The binder covers a patch of a nucleoside triphosphate pyrophosphatase from the Parcubacteria group: one face of a helix, the loop leading into it, and a neighboring loop that runs into a strand. The structures and binding changes described here are a computational model's predictions, not observations.

Target sequence: MNIILGSQSRGRREVLEKMGIRFEVMPSDIDEKTIRHEDPATLTLMLARAKTAALLPRITKPALLICSDQVVVFDGAIREKPENREEALMFLRGYSPSGCVETVTAVVVTNTATGHSEEGVDVARIWFRAIPTDIIVKYIDTGEAYIHGGGFDHEHELLAPFVVRIDGEPESITGLPRNMTKELLARCSDR

Starting binder, a 65-residue minibinder: SEELRKALEKLEKELIEKYPQFEGNIRWFIDNMLFAVTLEPKQREILVTLYLKNLAEWLKNAVAQ

Co-folded model of the target and the binder:
């Protein structure tokens, strides 16, 4: 069955490619800022379901549609993509060094032929050692902080040396939990 | 509430019986409505509006074919 990734995210595309999955990309055009909730798992599910809703009417062939959303939770607060340099600095300084930084990722897979959907929420955790201020500034100046929830890509050459530990899958931190996505795809293929 | 959940499930069955060619769209729509009714009113309104807009698009495309 054809697989459609409902995301423009470089990280999510790379995860599927590494899994050996062939897919098409079909980004959604929802206004994510209007969708709010204080609970991270609920928020990411709301956003993933909204992306699904925006895309389903435009899919005419039988397919498995993958939609996803991720937030970072740190110090009791939900952190999405930073909106400006000051926010990106505040995020990255907070991780230097960090306690537990969590990624909360919802994945919704929908079989467009049957309307059946499966979903899950994944939590992964990452820790950083102290990151020198000049490295933080260099990282922000690449522009990469603004395209990632929580302001970081843990695999970027400037940040990777400061990662101490990951609990869960590195792919979860990147933006698409590998094993959960595989399980959801399998469950939707049978229905 | 439990009453609303049951009403939506009953509506689902009735719509599928009448429009079996749209079973997938009906199941998807009702499942999302069941999720949306658990949300606070402002967020519920935002999501229900999105779902209704996209349901209308599906029905238009289905009729055109």
């Amino acid at each position: 069955m054809n697989i459609i990734l409902g995301s423009q995210s470089r990280g999510r595309r790379e995860v599927l490619e590494k899994m050996g999955i062939r897919f098409e990309v079909m980004p959604s055009d929802i206004d994510e800022k209007t969708i709010r909730h204080e609970d991270p798992a609920t928020l990411t599910l709301m956003l993933a379901r909204a992306k699904t809703a925006a895309l389903l009417p435009r899919i005419t062939k039988p397919a498995l549609l993958i939609c996803s959303d991720q937030v970072v939770v740190f110090d009791g607060a939900i952190r999405e993509k930073p909106e400006n340099r000051e926010e990106a600095l505040m995020f990255l300084r907070g991780y230097s060094p960090s306690g537990c930084v969590e990624t909360v990722t919802a994945v919704v897979v929908t079989n467009t032929a049957t309307g059946h959907s499966e979903e899950g929420v994944d939590v992964a955790r990452i820790w950083f050692r102290a990151i020198p201020t000049d490295i933080i500034v260099k990282y922000i100046d690449t522009g990469e902080a603004y395209i990632h929830g929580g302001g970081f890509d843990h695999e970027h050459e400037l940040l990777a040396p400061f990662v101490v530990r990951i609990d869960g899958e590195p792919e979860s931190i990147t933006g698409l939990p590998r094993n959960m996505t595989k399980e959801l795809l399998a469950r939707c293929s049978d229905r | 509430s439990e009453e609303l959940r049951k009403a939506l499930e009953k509506l689902e069955k009735e719509l599928i019986e009448k429009y079996p060619q749209f079973e997938g769209n009906i199941r998807w729509f009702i499942d999302n409505m069941l999720f949306a009714v658990t949300l606070e009113p402002k967020q519920r309104e935002i999501l229900v509006t999105l779902y209704l807009k996209n349901l209308a698009e599906w029905l238009k495309n289905a009729v055109a074919q």

The target helix presents M46, R49, A50, T52, A53, L56 and P57, with T34 to R36 on one side and T112 to G115 on the other. The binder meets this surface with its second and third helices. Each round is compared with the reference, meaning the best design so far, which begins as the starting binder.

## Round 1: N61→V

The N61→V variant is predicted to be a weaker binder than the reference. On the binder's third helix, N61 hydrogen bonds to the backbone of target P57. Valine has no polar group to do that and finds no steady contact instead, which probably explains the loss. N61 stays.

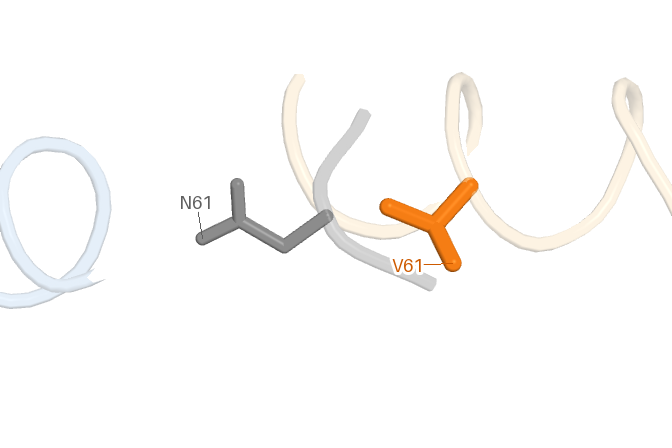
Close-up of N61→V with the old binder laid onto the new pose, the old side chain gray and the new one orange; target residues, blue in these views, are too distant to appear here. The close-ups each come from a single predicted structure, whose polar contacts are dashed; some don't hold up in repeat predictions, and the text doesn't count them.

## Round 2: N54→P

Following N54→P, the binder is predicted to bind much more weakly. N54 hydrogen bonds to the backbone of target A53 and rests against A53 and P57. With proline, the model cannot place the binder reliably. Proline removes the side-chain amide and tends to kink a helix, and either could be responsible. The change is dropped.

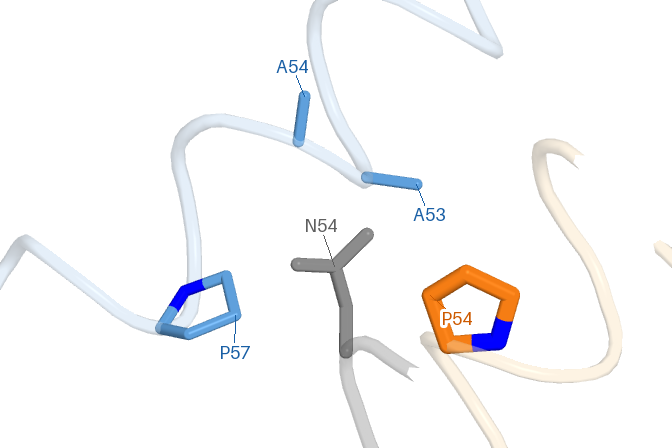
N54→P beside target A53, A54 and P57.

## Round 3: G24→H and N32→D

The computed consequence of G24→H with N32→D is a large loss of binding. Both sit on the binder's second helix, G24 grazing target T114 and G115, and N32 grazing target R49. The variant has no dependable binding arrangement. Histidine could crowd a spot that suits glycine, and aspartate adds a charge, but this round cannot separate the two. Neither is kept.

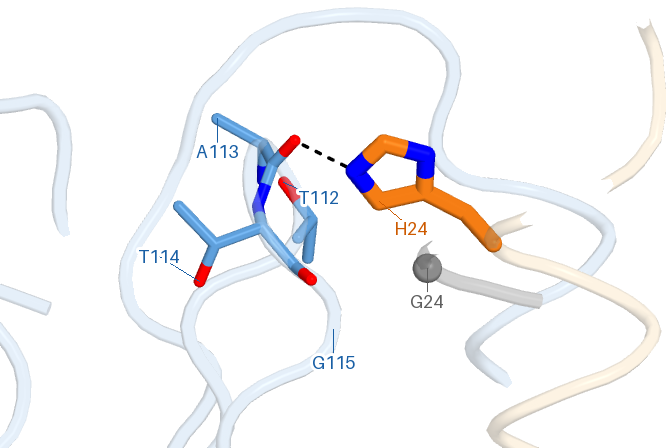
G24→H near target T112 through G115.

## Round 4: R27→L

Once R27→L is introduced, the modelled binding becomes weaker. Either side chain only brushes target T114, yet the whole binder shifts. Binder N25 gains contact with target L56 and the I59 backbone, and W28 reaches target G115. Meanwhile, binder F35 and L39 leave target M46, and Q43 loses its hydrogen bond to the target T34 backbone. That looks like a poor trade, though the local contacts don't explain the movement. R27 stays.

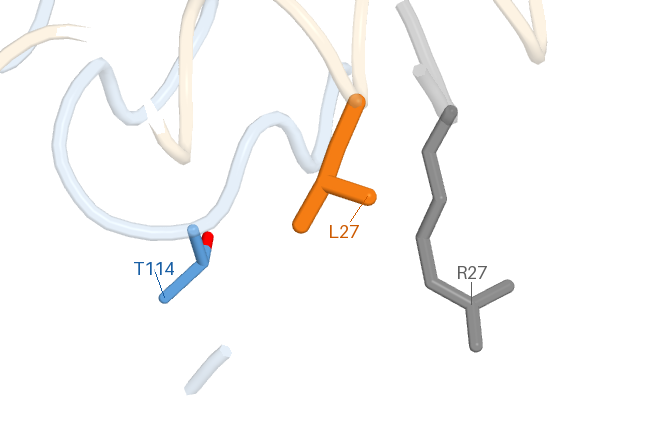
R27→L next to target T114.

## Round 5: L50→A and E57→S

The variant carrying L50→A and E57→S is predicted to be a far weaker binder than the reference. Binder L50 lies over target A50 and A53, while binder E57 only skims target P57. No reliable complex emerges after the changes. Alanine facing alanines could leave a gap that leucine fills, although the serine may also contribute. Both are discarded.

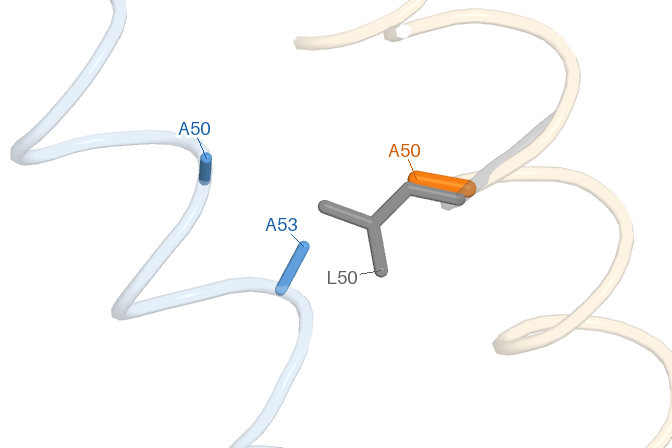
L50→A with target A50 and A53, the variant laid onto the earlier design's pose.

## Round 6: L39→R and W58→I

Following L39→R and W58→I, the binder is expected to bind much more weakly. L39, in the loop between the binder's contacting helices, leans on target M46, and W58 covers target P57. The variant's placement is uncertain. One change puts a charge beside a greasy methionine and the other takes an aromatic face off a proline, so either could hurt. The reference is unchanged.

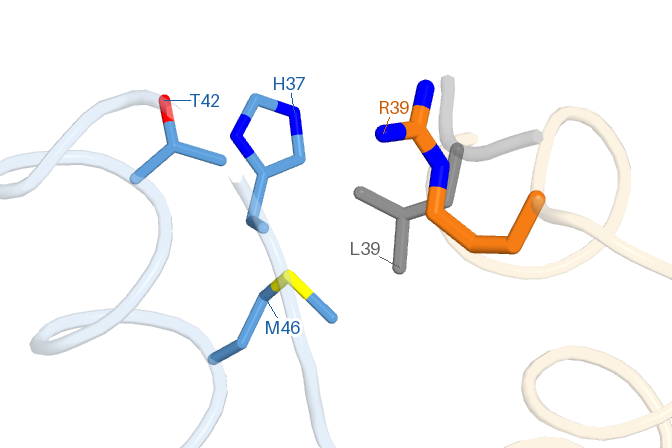
L39→R near target H37, T42 and M46.

## Round 7: W28→T and F35→Y

For W28→T with F35→Y, the predicted effect on complex formation is a large loss. Binder W28 spans target T52 and L56, and F35 sits against target M46 and R49. The model finds no convincing fit for the variant. Threonine offers far less surface than tryptophan, while tyrosine adds a hydroxyl that may be awkward to bury. The blame cannot be assigned, and both are dropped.

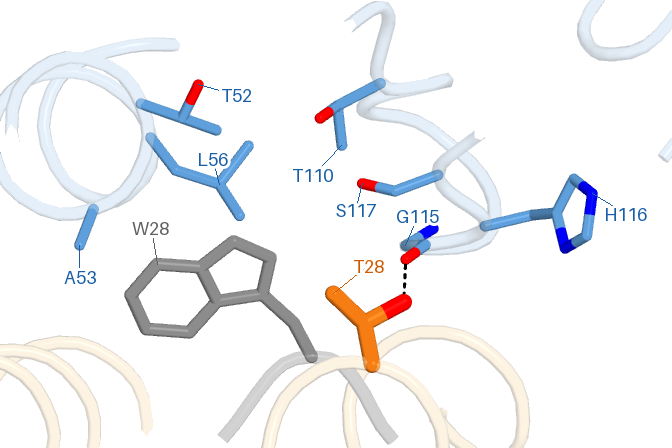
W28→T among target residues including T52, L56 and G115.

## Round 8: N25→H and L47→F

Once N25→H and L47→F are introduced, the design becomes a tighter binder in the prediction. Binder N25 has no steady contact, whereas H25 rests on target T114 and forms a backbone-to-backbone hydrogen bond with it. F47 keeps leucine's contacts with target I35 and M46 and extends to A50. Binder W28 also trades target T52 for G115.

The larger ring plausibly fills the nonpolar patch better, but this round alone cannot credit either change. Both carry forward into the new reference.

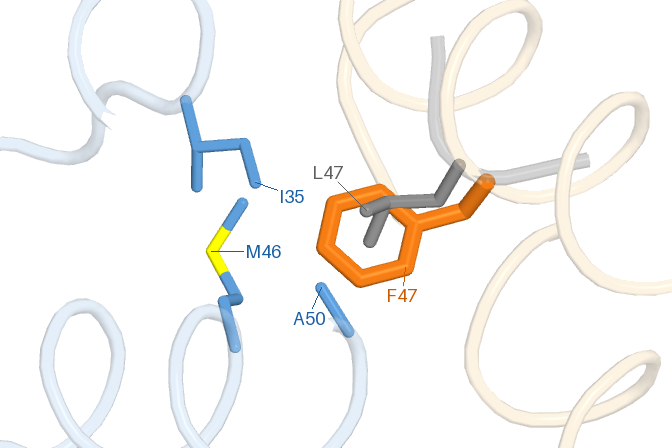
L47→F with target I35, M46 and A50.

## Round 9: E57→T

The E57→T variant is predicted to bind about as well as the reference. Glutamate and threonine both touch target P57, and binder W28 loses its contact with target G115 at no evident cost. The negative charge seems dispensable, which casts more suspicion on L50→A in round 5. The reference keeps E57.

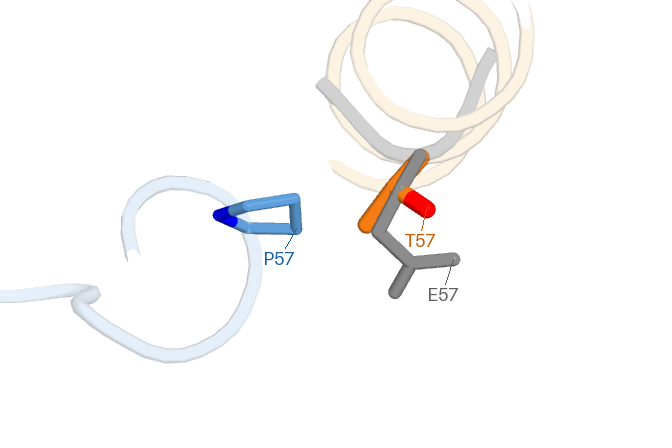
E57→T beside target P57.

## Round 10: H25→N and W28→M

Following H25→N and W28→M, the modelled binding is much weaker. Binder residue 25 loses its hydrogen bond to target T114 and only grazes the loop. W28 covers target A53, L56 and G115 in the reference, but M28 touches T110 instead.

Farther away, binder F35, F47 and Y51 pick up contacts, while Q43 loses its hold on target T34 and M46, and F47 leaves target I35. A flexible methionine may be unable to seat the binder as a broad ring does, though the two changes are confounded here. Neither is kept.

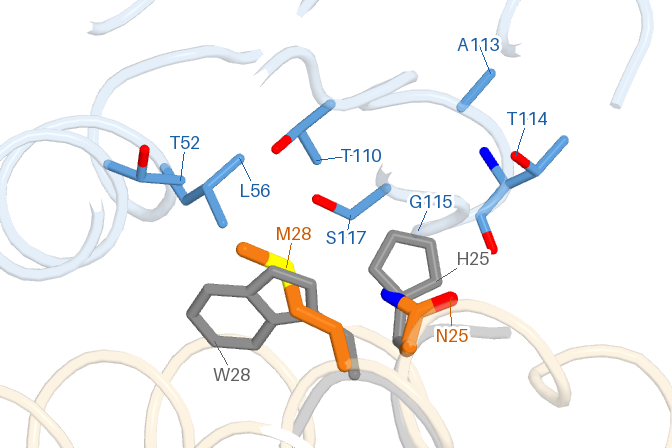
W28→M and H25→N near target residues including L56, T110, T114 and G115.

## Round 11: N32→D

The computed consequence of N32→D alone is a large loss of binding. In the current reference, binder N32 hydrogen bonds to target R49, and with aspartate the model no longer settles on a complex. An acid facing arginine sounds attractive, so the contacts don't explain this. Crowding negative charge next to binder D31 is one possibility. This change may also be enough to account for round 3. N32 stays.

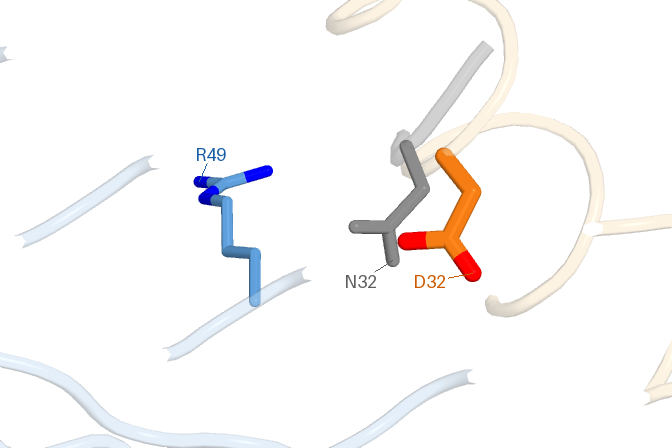
N32→D with target R49, the variant laid onto the earlier design's pose.

## Round 12: S1→G and H25→N

Once S1→G and H25→N are introduced, predicted binding is neither appreciably tighter nor weaker. Binder residue 1 has no steady target contact either way. N25 gives up histidine's packing against target T114 but retains the backbone hydrogen bond, which needs no particular side chain.

Histidine therefore looks optional, pointing to W28→M as the main problem in round 10 and L47→F as the likelier benefit in round 8. The reference is unchanged.

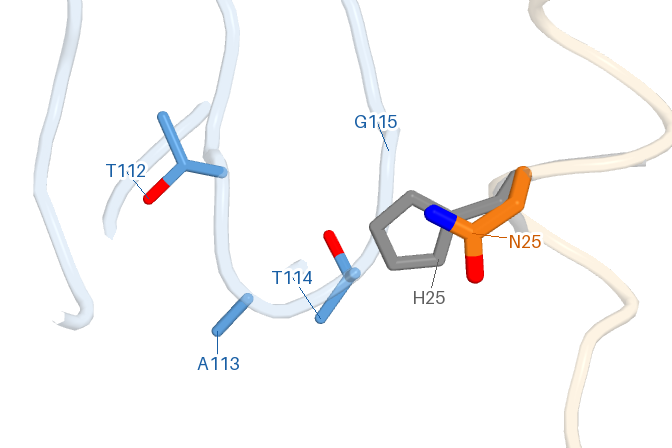
H25→N alongside target T112 through G115.

## Round 13: F35→L and Y51→K

The variant with F35→L and Y51→K is predicted to be a far weaker binder than the reference. Binder F35 covers target M46 and R49, and Y51 lies against target A53. With both rings gone, no trustworthy arrangement is found. Leucine offers less surface, and lysine brings a positive charge to a nonpolar spot near target R49. Either might be costly, and both are rejected.

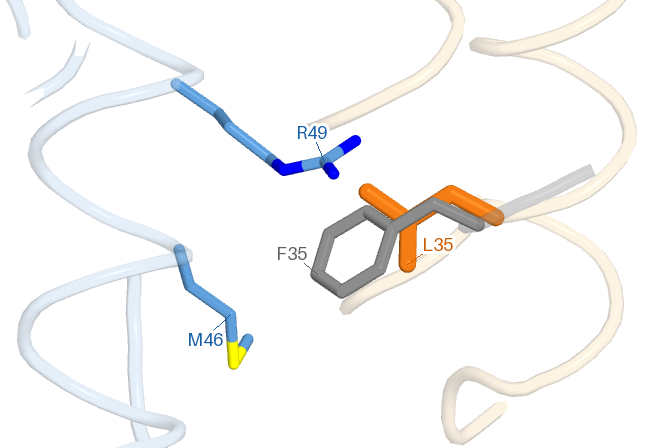
F35→L with target M46 and R49, the variant laid onto the earlier design's pose.

## Round 14: I46→V and Y51→W

Following I46→V and Y51→W, the binder is expected to bind much more weakly. Binder V46 still touches target T34, and W51 still touches target A53. Elsewhere, binder D31 gains a salt bridge to target R49, F47 reaches R49, and N54 meets target A53. However, binder W28, F47 and L50 lose target G115, I35 and A53, respectively.

Tryptophan's bulk may disturb its neighbors, but these mixed shifts don't clearly explain so large a loss, and valine is not cleared. Neither change carries forward.

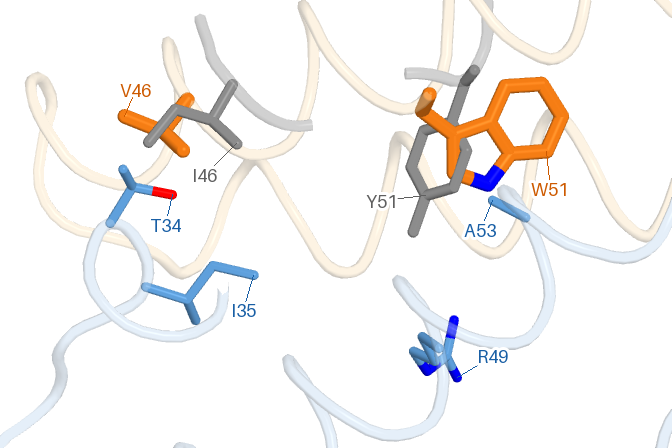
Y51→W and I46→V with target T34, I35, R49 and A53.

## Round 15: Y51→F

For Y51→F, the predicted effect on complex formation is a gain. Tyrosine contacts target A53, while phenylalanine spreads across R49, A50 and A53. Removing the hydroxyl probably lets a ring of the same size settle onto the alanines and the hydrocarbon part of the arginine.

Binder D31 and F47 also engage target R49, and F35 reaches target L45, although H25 and W28 let go of target T114 and G115. F51 joins the reference.

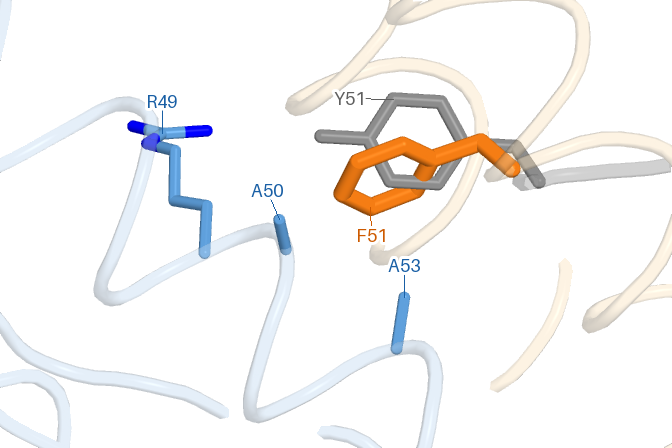
Y51→F against target R49, A50 and A53.

## Round 16: L34→K

Once L34→K is introduced, the modelled binding stays about the same. Neither side chain at this second-helix position makes steady contact with the target, which may be why a charge is tolerated. Binder H25 gains hydrogen bonds to the backbone of target T112 and T114. In exchange, D31 and N32 lose their polar links to target R49, and F35 leaves target L45. The reference keeps L34.

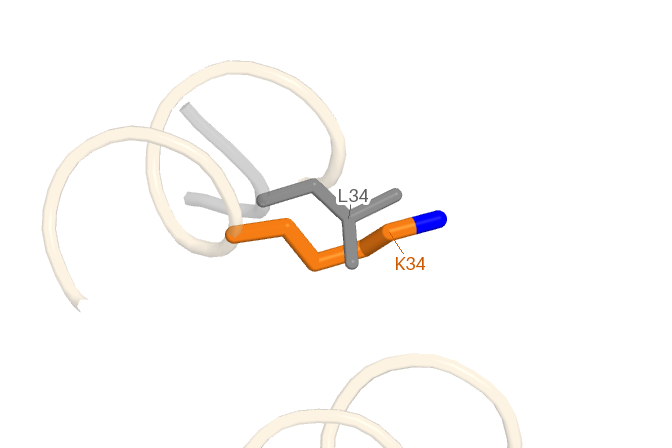
L34→K, with no target residue near enough to be drawn.

## Round 17: L50→T and W58→Y

The variant carrying L50→T and W58→Y is predicted to be a far weaker binder than the reference. Binder L50 sits on target A50, and W58 lies across target L56 and P57. The model cannot dock the variant with confidence. Both changes bring hydroxyls to nonpolar contacts, and threonine is also shorter than leucine and less comfortable in a helix. Their effects cannot be separated, and both are dropped.

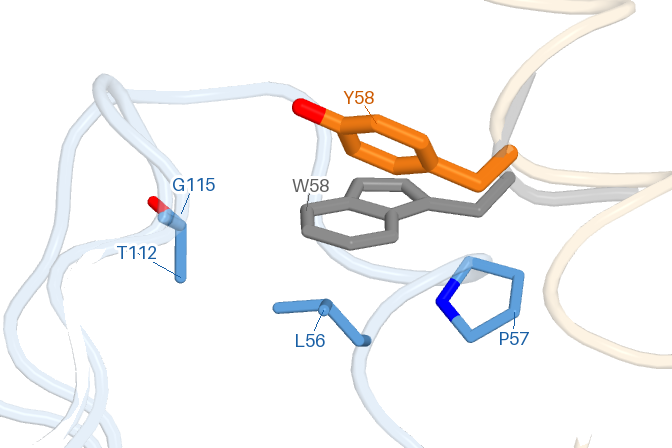
W58→Y near target L56, P57, T112 and G115.

## Round 18: W58→F

Following W58→F, the binder is predicted to bind much more strongly. Phenylalanine keeps tryptophan's contacts with target L56 and P57. Binder H25 now rests on target T114 and hydrogen bonds to the T112 and G115 backbone, while D31 and N32 lose their polar links to target R49, and F35 leaves target L45.

A compact, fully nonpolar ring may fit better between the target's helix and loop. Still, round 16 shows a similar exchange of contacts without a predicted gain, so that exchange alone doesn't explain the result. F58 is kept.

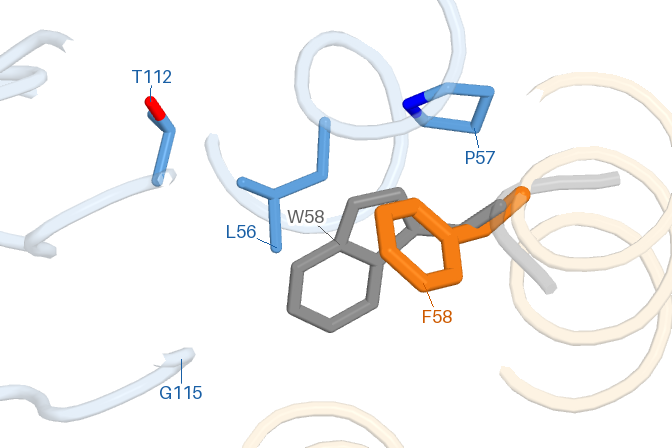
W58→F beside target L56, P57, T112 and G115.

## What the predictions favor

The best design overall is the round 18 variant, carrying N25→H, L47→F, Y51→F and W58→F. It is predicted to bind far better than the starting binder, with a confidently modelled interface.

Final sequence: SEELRKALEKLEKELIEKYPQFEGHIRWFIDNMLFAVTLEPKQREIFVTLFLKNLAEFLKNAVAQ

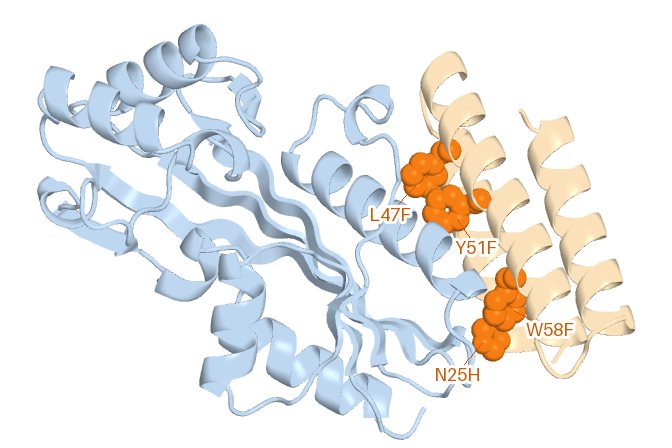
The whole final complex, with the target pale blue, the binder pale orange, and side chains that differ from the start as orange spheres.

The predictions favor nonpolar coverage of the target helix, especially by phenylalanine: binder F47 on target M46, F51 across R49, A50 and A53, and F58 on L56 and P57. The evidence is direct at binder positions 51 and 58 and indirect at 47. Binder W28 and F29 cover the area around target A53 and L56, F35 and L39 cover M46, and L50 covers A50. Of these, W28, F35, L39 and L50 are worth preserving, although their replacements are tested only in pairs.

At the edges, the modelled interface uses neutral polar side chains to reach the target backbone: binder Q43 at target T34 and R36, N61 at P57, and histidine at 25, where asparagine also serves near the T114 loop. Binder positions 1, 34 and 57 tolerate the substitutions tried.

The predictions argue against proline at binder position 54, valine at 61, leucine at 27 and aspartate at 32, despite the nearby target arginine. More tentatively, avoid shrinking binder W28 or L50, or adding charges and hydroxyls to the nonpolar contacts. Ring fit appears to matter more than ring size on this surface.